# Substitutions in a nanobody designed against Streptomyces UreD

The target was the urease accessory protein UreD from an unclassified Streptomyces, possibly a single domain of it.

Target sequence: MTGPPVPAAGPAEPDDPTVVAVERDASGRHLARELSPGAFLAPRPLLPCADRLRIALVGTRAGLLAGDDLRLHVSVGPGARLELVEPSGLVAYDHRGGRSAWRARVDIAAGGRLDWDGKPFVVAHGARVDRTMEVTLAPGARMLWRDTLVLGRSGERGGRVRARTRAVYDGRELLVEDLDLTDPDLRELPGILGPNPVSYTHL

Starting nanobody, numbered sequentially rather than by an antibody scheme: EVQLVESGGGLVQAGGSLRLSCAASGSISSINRMGWYRQAPGKQRVVVASIYDDGDASYSNSVKGRFTISRDNAKNTVYLQMNSLKPEDTAVYYCWLFALRSGYYWGQGTQVTVSS

This is the structural model for those sequences.
């Protein structure tokens, strides 16, 4: 089976998720079961690393624009270690009244580990983004995720975003967070314009 | 199992050129990325160059403009054209690759010696 092409002449289908699925085999070597580009992100293996697989999420098109639906599926197999790297941050541009979505699902099997130091996600004036992160952790799984949400570029008031995160560990909810920044009055509260310091560290 | 075989190393005078080749054999899926490390005596291994299956290449600053990486996807082979060689390029050069469903593999290395 050949890997999926990166579209040179046109975009991938709007619903195509980016998929990163990694495993650790019986000899302790890391491999990727799947590295599938989606409409907005293409996964690329980075330089070799002895104890983990490092994968960059490279932007393939401008976005997010109104109607964009970015989908990311990440799977980490038993005892595997994955590092996700974002070479650049993502910007949601003016949607002219429309909306866009950013949806991630992360499944980490027993003893697996994901390190994801994300770049800032900038929601510019006129953007309206629904952002969701769904995380499922098996026993012994660990996830570190830095998510930084920036409302606006320099010199502007910024757009609207609702960011929801749900993490389940061994069938029990570990974290449920619903950050609704669609109301301009809520953007005046302390800490809302700074980074979103959502970090998941587990046993 | 995947095997990597390097060739093209040797002794050359400063200012000269060498072309390294590395062929991958065995049961192998799509090779996403291929590249070269080098290790000088008593030093750590350092990145030299790498290339993705779509031809996107990158180089360390010490070799930019002098070395060119290329690949032949049909032959599962990566090449490193080394021009304007300097004594500091003396090292063992190791081929590596990443293949989907197989992971990373490394070669045995080939010696490059640049005399002043």
């Amino acid at each position: 089976m050949t890997g999926p092409p990166v579209p040179a002449a046109g975009p991938a289908e709007p619903d195509d998720p980016t998929v990163v699925a990694v495993e650790r085999d019986a000899s302790g070597r890391h491999l990727a079961r799947e590295l599938s580009p989606g409409a907005f992100l293409a996964p690329r293996p980075l330089l070799p690393c002895a104890d983990r697989l490092r994968i960059a999420l490279v932007g393939t098109r401008a976005g997010l624009l109104a109607g964009d639906d970015l989908r990311l599926h990440v799977s980490v197999g038993p005892g595997a270690r994955l590092e996700l790297v974002e070479p650049s941050g993502l910007v949601a541009y003016d949607h002219r009244g429309g909306r866009s979505a950013w949806r991630a699902r992360v499944d980490i099997a027993a003893g697996g580990r994901l390190d994801w130091d994300g770049k800032p996600f900038v929601v510019a004036h006129g953007a309206r983004v629904d952002r969701t992160m769904e995380v499922t952790l098996a026993p012994g799984a660990r996830m570190l995720w830095r998510d930084t949400l920036v409302l606006g570029r320099s010199g502007e008031r910024g757009g609207r975003v609702r960011a929801r995160t749900r993490a389940v560990y061994d069938g029990r909810e570990l974290l449920v967070e619903d950050l609704d920044l669609t109301d301009p009055d809520l953007r005046e509260l302390p800490g809302i314009l700074g980074p979103n310091p959502v970090s998941y560290t587990h046993l | 199992e995947v095997q990597l075989v390097e060739s093209g190393g040797g002794l050359v005078q400063a200012g000269g050129s060498l072309r390294l080749s590395c062929a991958a054999s065995g049961s192998i899926s799509s090779i996403n990325r291929m590249g070269w490390y080098r290790q000088a005596p008593g030093k750590q291994r350092v990145v030299v160059a790498s290339i993705y299956d779509d031809g996107d290449a990158s180089y360390s600053n010490s070799v930019k403009g002098r070395f060119t990486i290329s690949r032949d996807n049909a032959k599962n082979t990566v090449y490193l054209q080394m021009n304007s060689l300097k004594p500091e390029d003396t090292a063992v050069y190791y081929c590596w690759l990443f293949a989907l469903r197989s992971g990373y593999y490394w070669g045995q290395g080939t010696q490059v010696t640049v005399s002043s």

All structures and effects on binding described here were computed, and none has been tested by experiment.

## Trial 1: Ser30→Thr

The binder's Ser30, in CDR1, had no steady contact with the target. Under Ser30→Thr, predicted affinity stayed about the same, and the starting design remained the running best.

Threonine made no steady contact either, so its extra methyl group probably had little to act on. Elsewhere, the binder's Arg101 gained packing against target Arg33, while its Tyr105 lost contact with target Arg29.

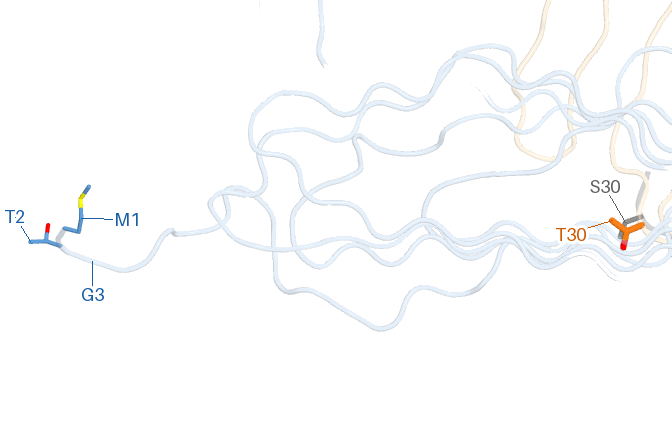
Ser30→Thr with target Met1, Thr2 and Gly3, showing the old side chain in gray, the new one in orange and target residues in blue. Only one of the repeated predictions is pictured each time, with dashes for its possible hydrogen bonds; only those that persist from model to model count as bonds in the text.

## Trial 2: Gly103→Leu

Gly103, in the binder's CDR3, brushed the target strand at Arg29, His30 and Leu31. The prediction for Gly103→Leu was far worse binding, and it was set aside.

The variant could not be placed on the target with confidence. Glycine has no side chain and permits unusual backbone angles, so leucine may have crowded the strand or distorted the loop.

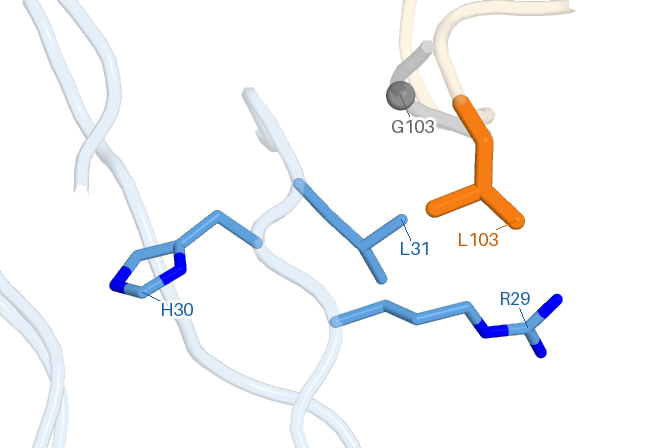
Gly103→Leu with target Arg29, His30 and Leu31.

## Trial 3: Ala99→Ile and Ser102→Asp

In CDR3, Ala99 had no steady target contact, while the backbone of Ser102 hydrogen-bonded to target Arg29. This variant was predicted to destabilize binding greatly and was dropped.

No reliable complex emerged. Aspartate near an arginine might look attractive, but the existing bond used the backbone, and either new side chain could have upset the loop's shape.

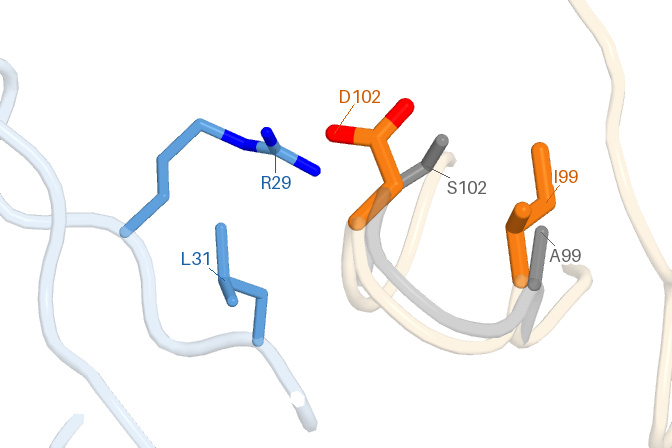
Ser102→Asp and Ala99→Ile, laid onto the earlier design's pose, with target Arg29 and Leu31.

## Trial 4: Asn32→Leu

The binder's Asn32, in CDR1, packed against target Pro45. Under Asn32→Leu, predicted affinity rose, and the variant became the running best.

Leucine lay against the same proline. The likely gain was a better chemical match: a proline ring offers a nonpolar surface, which suits a similarly sized hydrocarbon better than a polar amide.

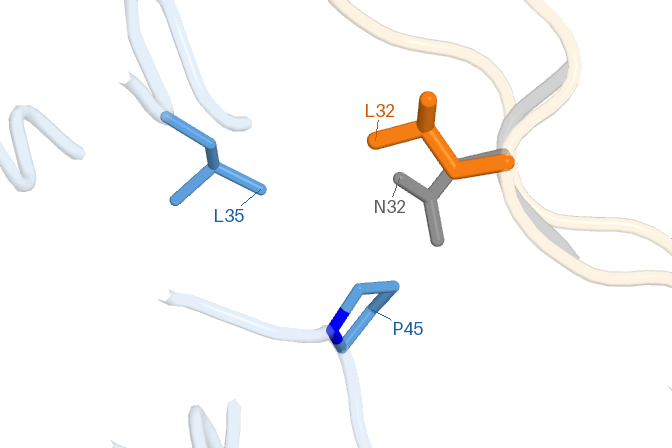
Asn32→Leu with target Leu35 and Pro45.

## Trial 5: Asp53→Asn and Asp56→Glu

In CDR2, Asp53 had no steady target contact, and Asp56 formed a salt bridge with target Arg44. The computed call on this pair was far better binding, and both joined Leu32 in the running best.

Glu56 kept the salt bridge, Asn53 stayed clear of the target, and framework Tyr37 picked up packing on target Pro48, as in the starting design. Glutamate's extra reach may have eased the bridge's geometry, or removing a charge may have reduced repulsion within the acidic loop. Neither substitution was tried alone, so the credit could not be divided.

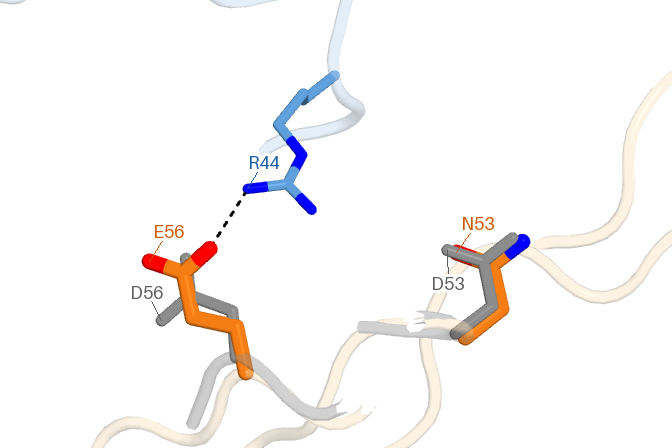
Asp56→Glu and Asp53→Asn with target Arg44.

## Trial 6: Tyr52→Arg and Tyr104→Arg

Tyr52, in CDR2, packed against target Arg44 and Pro45 and hydrogen-bonded to the Pro45 backbone. Tyr104, in CDR3, lay against target Leu47, Pro48 and Leu53, hydrogen-bonded to the Leu46 backbone, and bonded to Arg29 through its own backbone. The modelled verdict was strongly destabilizing for binding, and the pair was discarded.

The binding arrangement became uncertain. Two rings suited to nonpolar surfaces had become flexible positive chains near target arginines, and either could have been responsible.

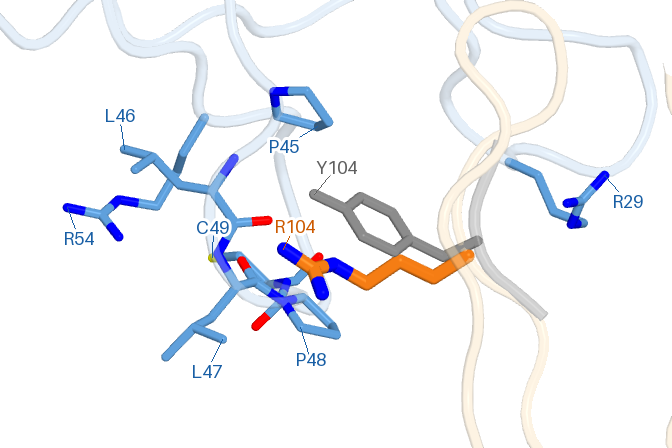
Tyr104→Arg, laid onto the earlier design's pose, with target Arg29, Pro45 to Cys49, and Arg54.

## Trial 7: Tyr52→Gln

Here Tyr52, with its packing on target Arg44 and Pro45 and its bond to the Pro45 backbone, was replaced alone. Under Tyr52→Gln, predicted affinity fell sharply, so tyrosine stayed.

The model gave no dependable placement. Glutamine can hydrogen-bond, but it lacks tyrosine's broad face and reach, which this site probably required.

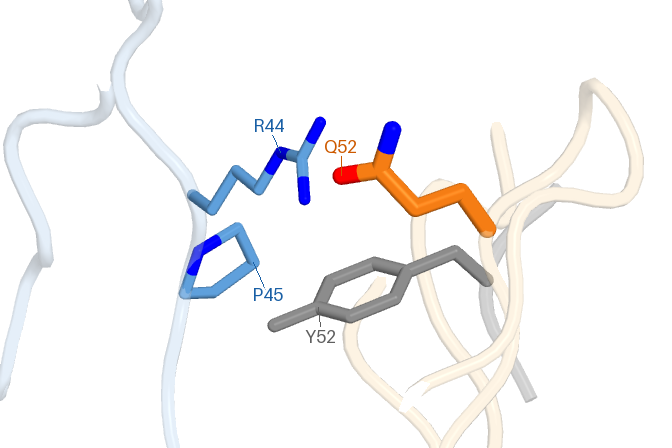
Tyr52→Gln with target Arg44 and Pro45.

## Trial 8: Arg33→Leu

The binder's Arg33, in CDR1, hydrogen-bonded to the backbone of target Pro45 and packed against Leu47. For Arg33→Leu, the predicted call was no real difference, and the running best kept arginine.

Leucine gave up both contacts and settled against target Pro45 and Leu46. This new nonpolar packing plausibly made up for the loss.

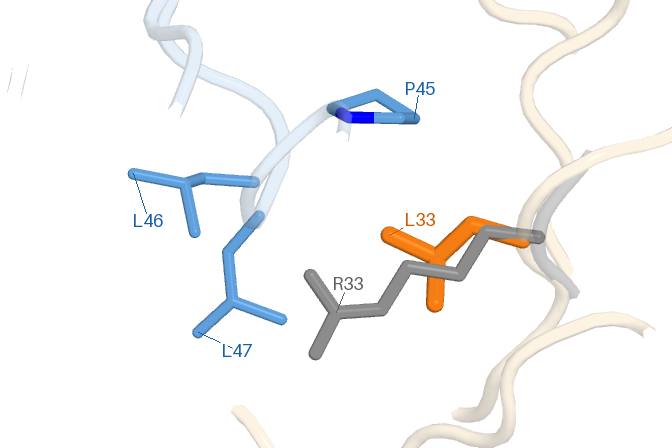
Binder Arg33→Leu with target Pro45, Leu46 and Leu47.

## Trial 9: Tyr52→His and Leu100→Ser

Tyr52 rested on target Arg44 and Pro45, while Leu100, in CDR3, covered target Ala32, Glu34 and Leu35. This variant was predicted to weaken binding severely and was not kept.

No convincing complex was found. Histidine is shorter and more polar than tyrosine, and serine has little of leucine's nonpolar surface, so both patches may have suffered.

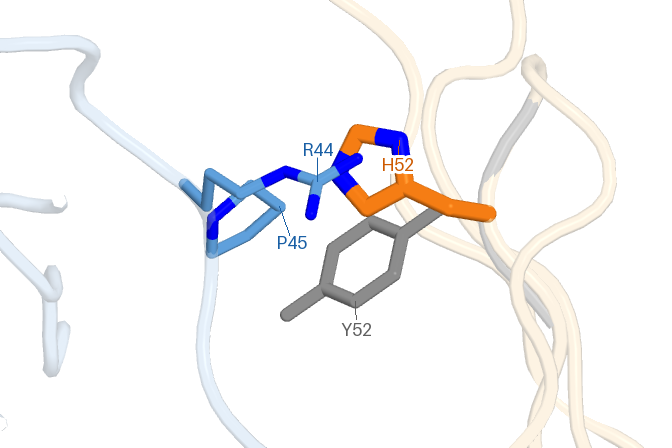
Tyr52→His, laid onto the earlier design's pose, with target Arg44 and Pro45.

## Trial 10: Phe98→Asn and Leu100→Trp

In CDR3, Phe98 sat against target Leu35, Pro45 and Leu53, with Leu100 alongside on Ala32, Glu34 and Leu35. Under these substitutions, expected affinity dropped steeply, and neither was retained.

The variant lacked a trustworthy position on the target. Asparagine probably matched the hydrophobic patch poorly, and tryptophan may have been too bulky, though their effects could not be separated.

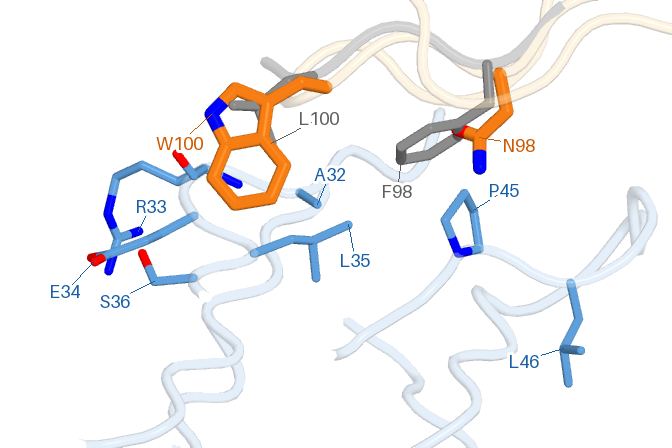
Leu100→Trp and Phe98→Asn, laid onto the earlier design's pose, with target Ala32 to Ser36, Pro45 and Leu46.

## Trial 11: Arg33→Lys

This substitution preserved the charge of the binder's Arg33, which bonded to the target's Pro45 backbone and lay against Leu47. The computed call was far worse binding, so arginine stayed.

Lysine kept the hydrogen bond but packed on Pro45 instead of Leu47. The binder also lost the contacts of Leu32 with target Pro45 and Tyr37 with target Pro48. Since uncharged leucine had been tolerated, preserving the surrounding packing seemed more important than charge or the hydrogen bond.

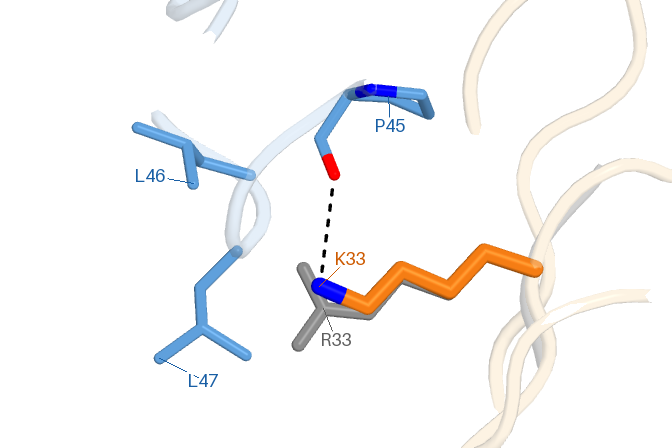
Binder Arg33→Lys with target Pro45, Leu46 and Leu47.

## Trial 12: Leu32→Tyr and Tyr104→Phe

The binder's Leu32 packed on target Pro45, while Tyr104 lay against target Leu47, Pro48 and Leu53 and bonded to Arg29 and Leu46. The pair was predicted to be heavily destabilizing for binding and was dropped.

No reliable binding mode remained. Phenylalanine lacks the hydroxyl that presumably bonded to the Leu46 backbone, and tyrosine may have overfilled position 32. Either could explain the result.

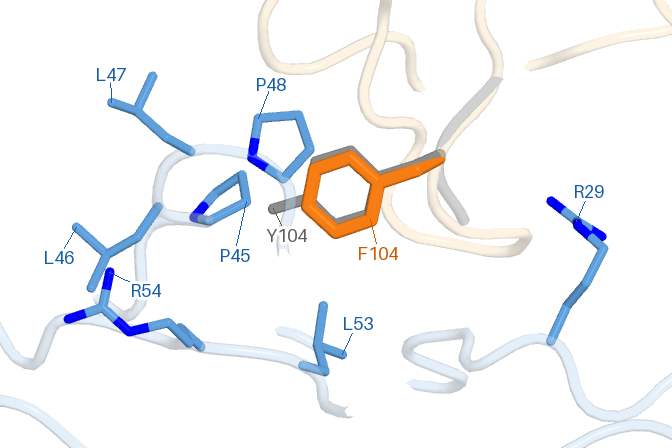
Tyr104→Phe, laid onto the earlier design's pose, with target Arg29, Pro45 to Pro48, Leu53 and Arg54.

## Trial 13: Arg33→Ala

The binder's Arg33, which reached target Pro45 and Leu47, was trimmed to a methyl side chain. Under Arg33→Ala, predicted affinity declined sharply, leaving the running best unchanged.

Alanine only grazed Pro45, and its neighbors shifted. Binder Leu32 moved from target Pro45 to Leu35, Tyr37 moved from Pro48 to Leu47, and Tyr52 lost its hydrogen bond, while Phe98 gained contact with target Ala32. As with lysine, disturbed packing was the likely cost.

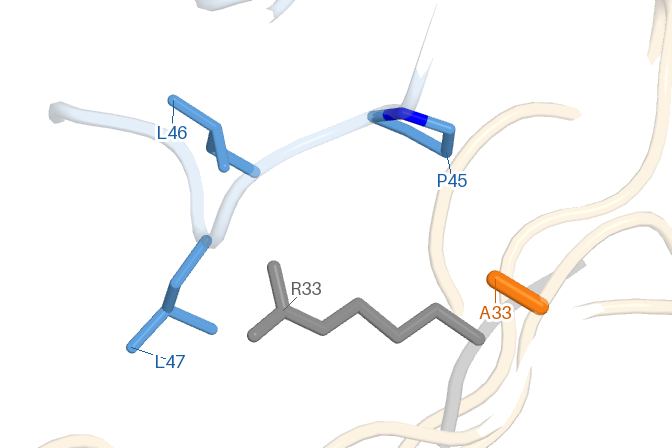
Binder Arg33→Ala with target Pro45, Leu46 and Leu47.

## Trial 14: Leu32→Phe

The binder's Leu32, resting on target Pro45, was exchanged for an aromatic ring. The prediction was far worse binding, and leucine was kept.

Phenylalanine reached both Pro45 and Leu35 of the target, but binder Tyr52 lost its packing on Pro45, and Arg101 lost contact with target Arg33. The larger ring probably displaced its neighbors, suggesting that this position favored nonpolar side chains only up to a certain size.

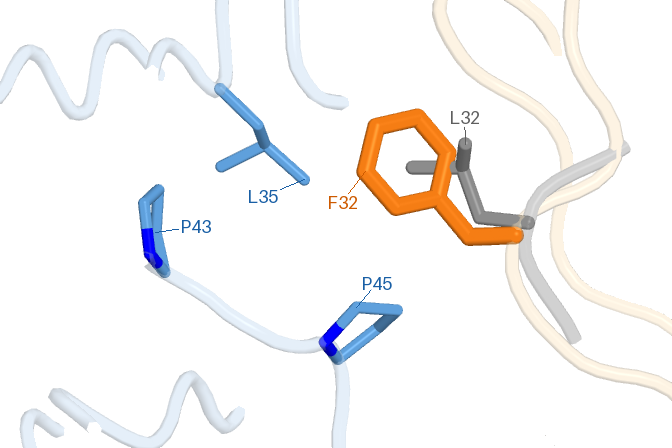
Leu32→Phe with target Leu35, Pro43 and Pro45.

## Trial 15: Glu56→Ser and Tyr104→His

Glu56 formed a salt bridge with target Arg44, and Tyr104 engaged target Arg29, Leu46, Leu47, Pro48 and Leu53. The modelled verdict was a large loss of binding, and the variant was set aside.

Serine scarcely reached Arg44. Histidine kept the backbone bond to Arg29 and the packing on Pro48 but lost the other contacts. Both shorter side chains probably contributed, in unknown proportions.

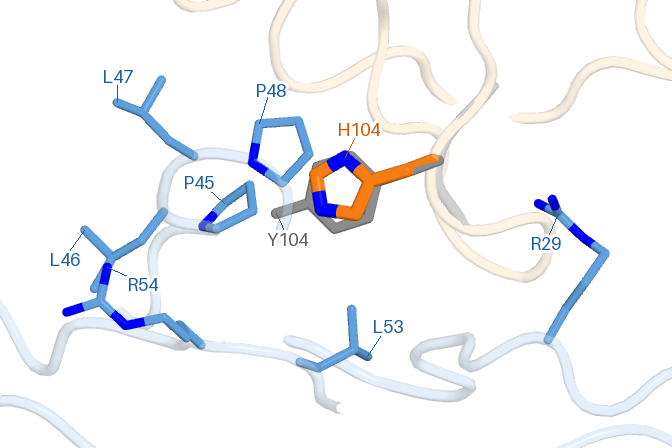
Tyr104→His with target Arg29, Pro45 to Pro48, Leu53 and Arg54.

## Trial 16: Ser50→Met

Ser50, in CDR2, made only glancing contact with target Leu47. Under Ser50→Met, predicted affinity fell a long way, so serine remained.

The complex could not be modelled confidently. Methionine suits leucine chemically, but there may have been no room for it, as binder Arg33, Val47 and Trp96 already packed on that residue.

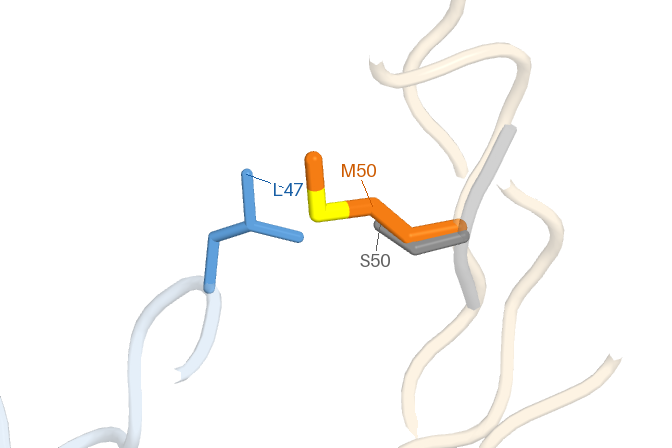
Ser50→Met with target Leu47.

## Trial 17: Tyr52→Arg and Tyr105→Asp

Tyr52 lay against target Arg44 and Pro45, and Tyr105, in CDR3, packed on target Arg29. The computed call was far worse binding, and neither substitution was adopted.

The model offered no dependable arrangement. Arginine at position 52 may have repelled Arg44, while aspartate traded ring packing for a charge pair that was never assured. Neither effect was isolated.

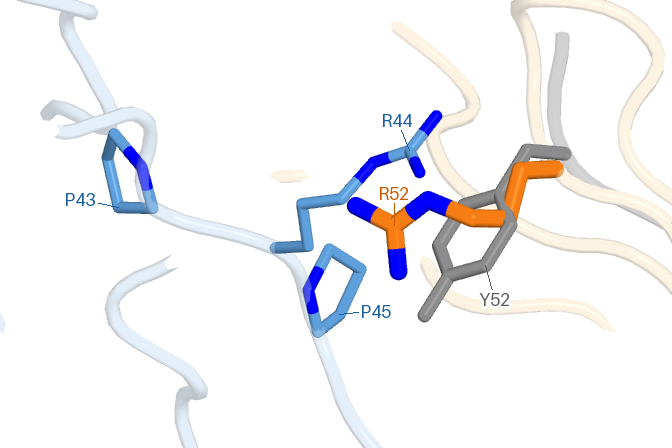
Tyr52→Arg, laid onto the earlier design's pose, with target Pro43, Arg44 and Pro45.

## What the target wants from a binder

The overall best came from trial 5 and carried Asn32→Leu, Asp53→Asn and Asp56→Glu. It had a confidently modelled interface and was predicted to bind far better than the starting design.

Final sequence: EVQLVESGGGLVQAGGSLRLSCAASGSISSILRMGWYRQAPGKQRVVVASIYNDGEASYSNSVKGRFTISRDNAKNTVYLQMNSLKPEDTAVYYCWLFALRSGYYWGQGTQVTVSS

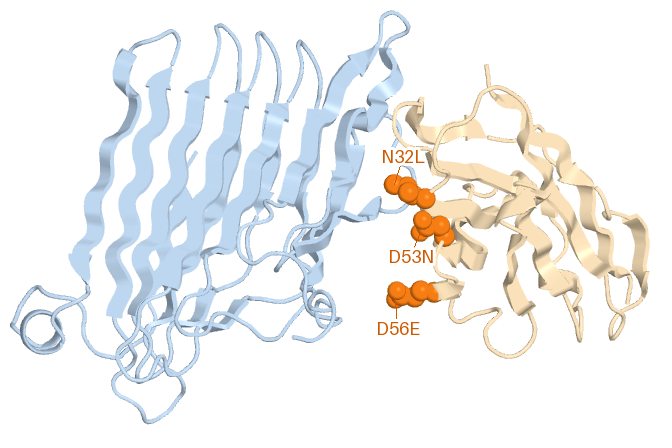
The whole final complex, with the target in pale blue, the binder in pale orange and side chains that differ from the start as orange spheres.

The predictions favored close nonpolar packing on the target's Leu35, Pro45, Leu47, Pro48 and Leu53. The binder supplied it through Leu32, Phe98, Leu100 and Trp96, supported by framework Tyr37, Val47 and Trp106. Tyrosines at 52 and 104 combined packing with hydrogen bonds to the target backbone, although only position 52 was tested alone. Position 33 accepted arginine or leucine.

Among polar contacts, the favored design paired Asp54 and Glu56 with target Arg44, alongside a neutral Asn53. The backbone of binder Arg101, Ser102 and Tyr104 bonded to the target strand at Ala32 and Arg29.

The predictions argued against bulk in place of the binder's Ser50 or Gly103, an aromatic ring at 32, lysine or alanine at 33, and polar or charged replacements for its contacting aromatic residues. Overall, they favored side chains that matched the local chemistry while leaving their neighbors' contacts intact.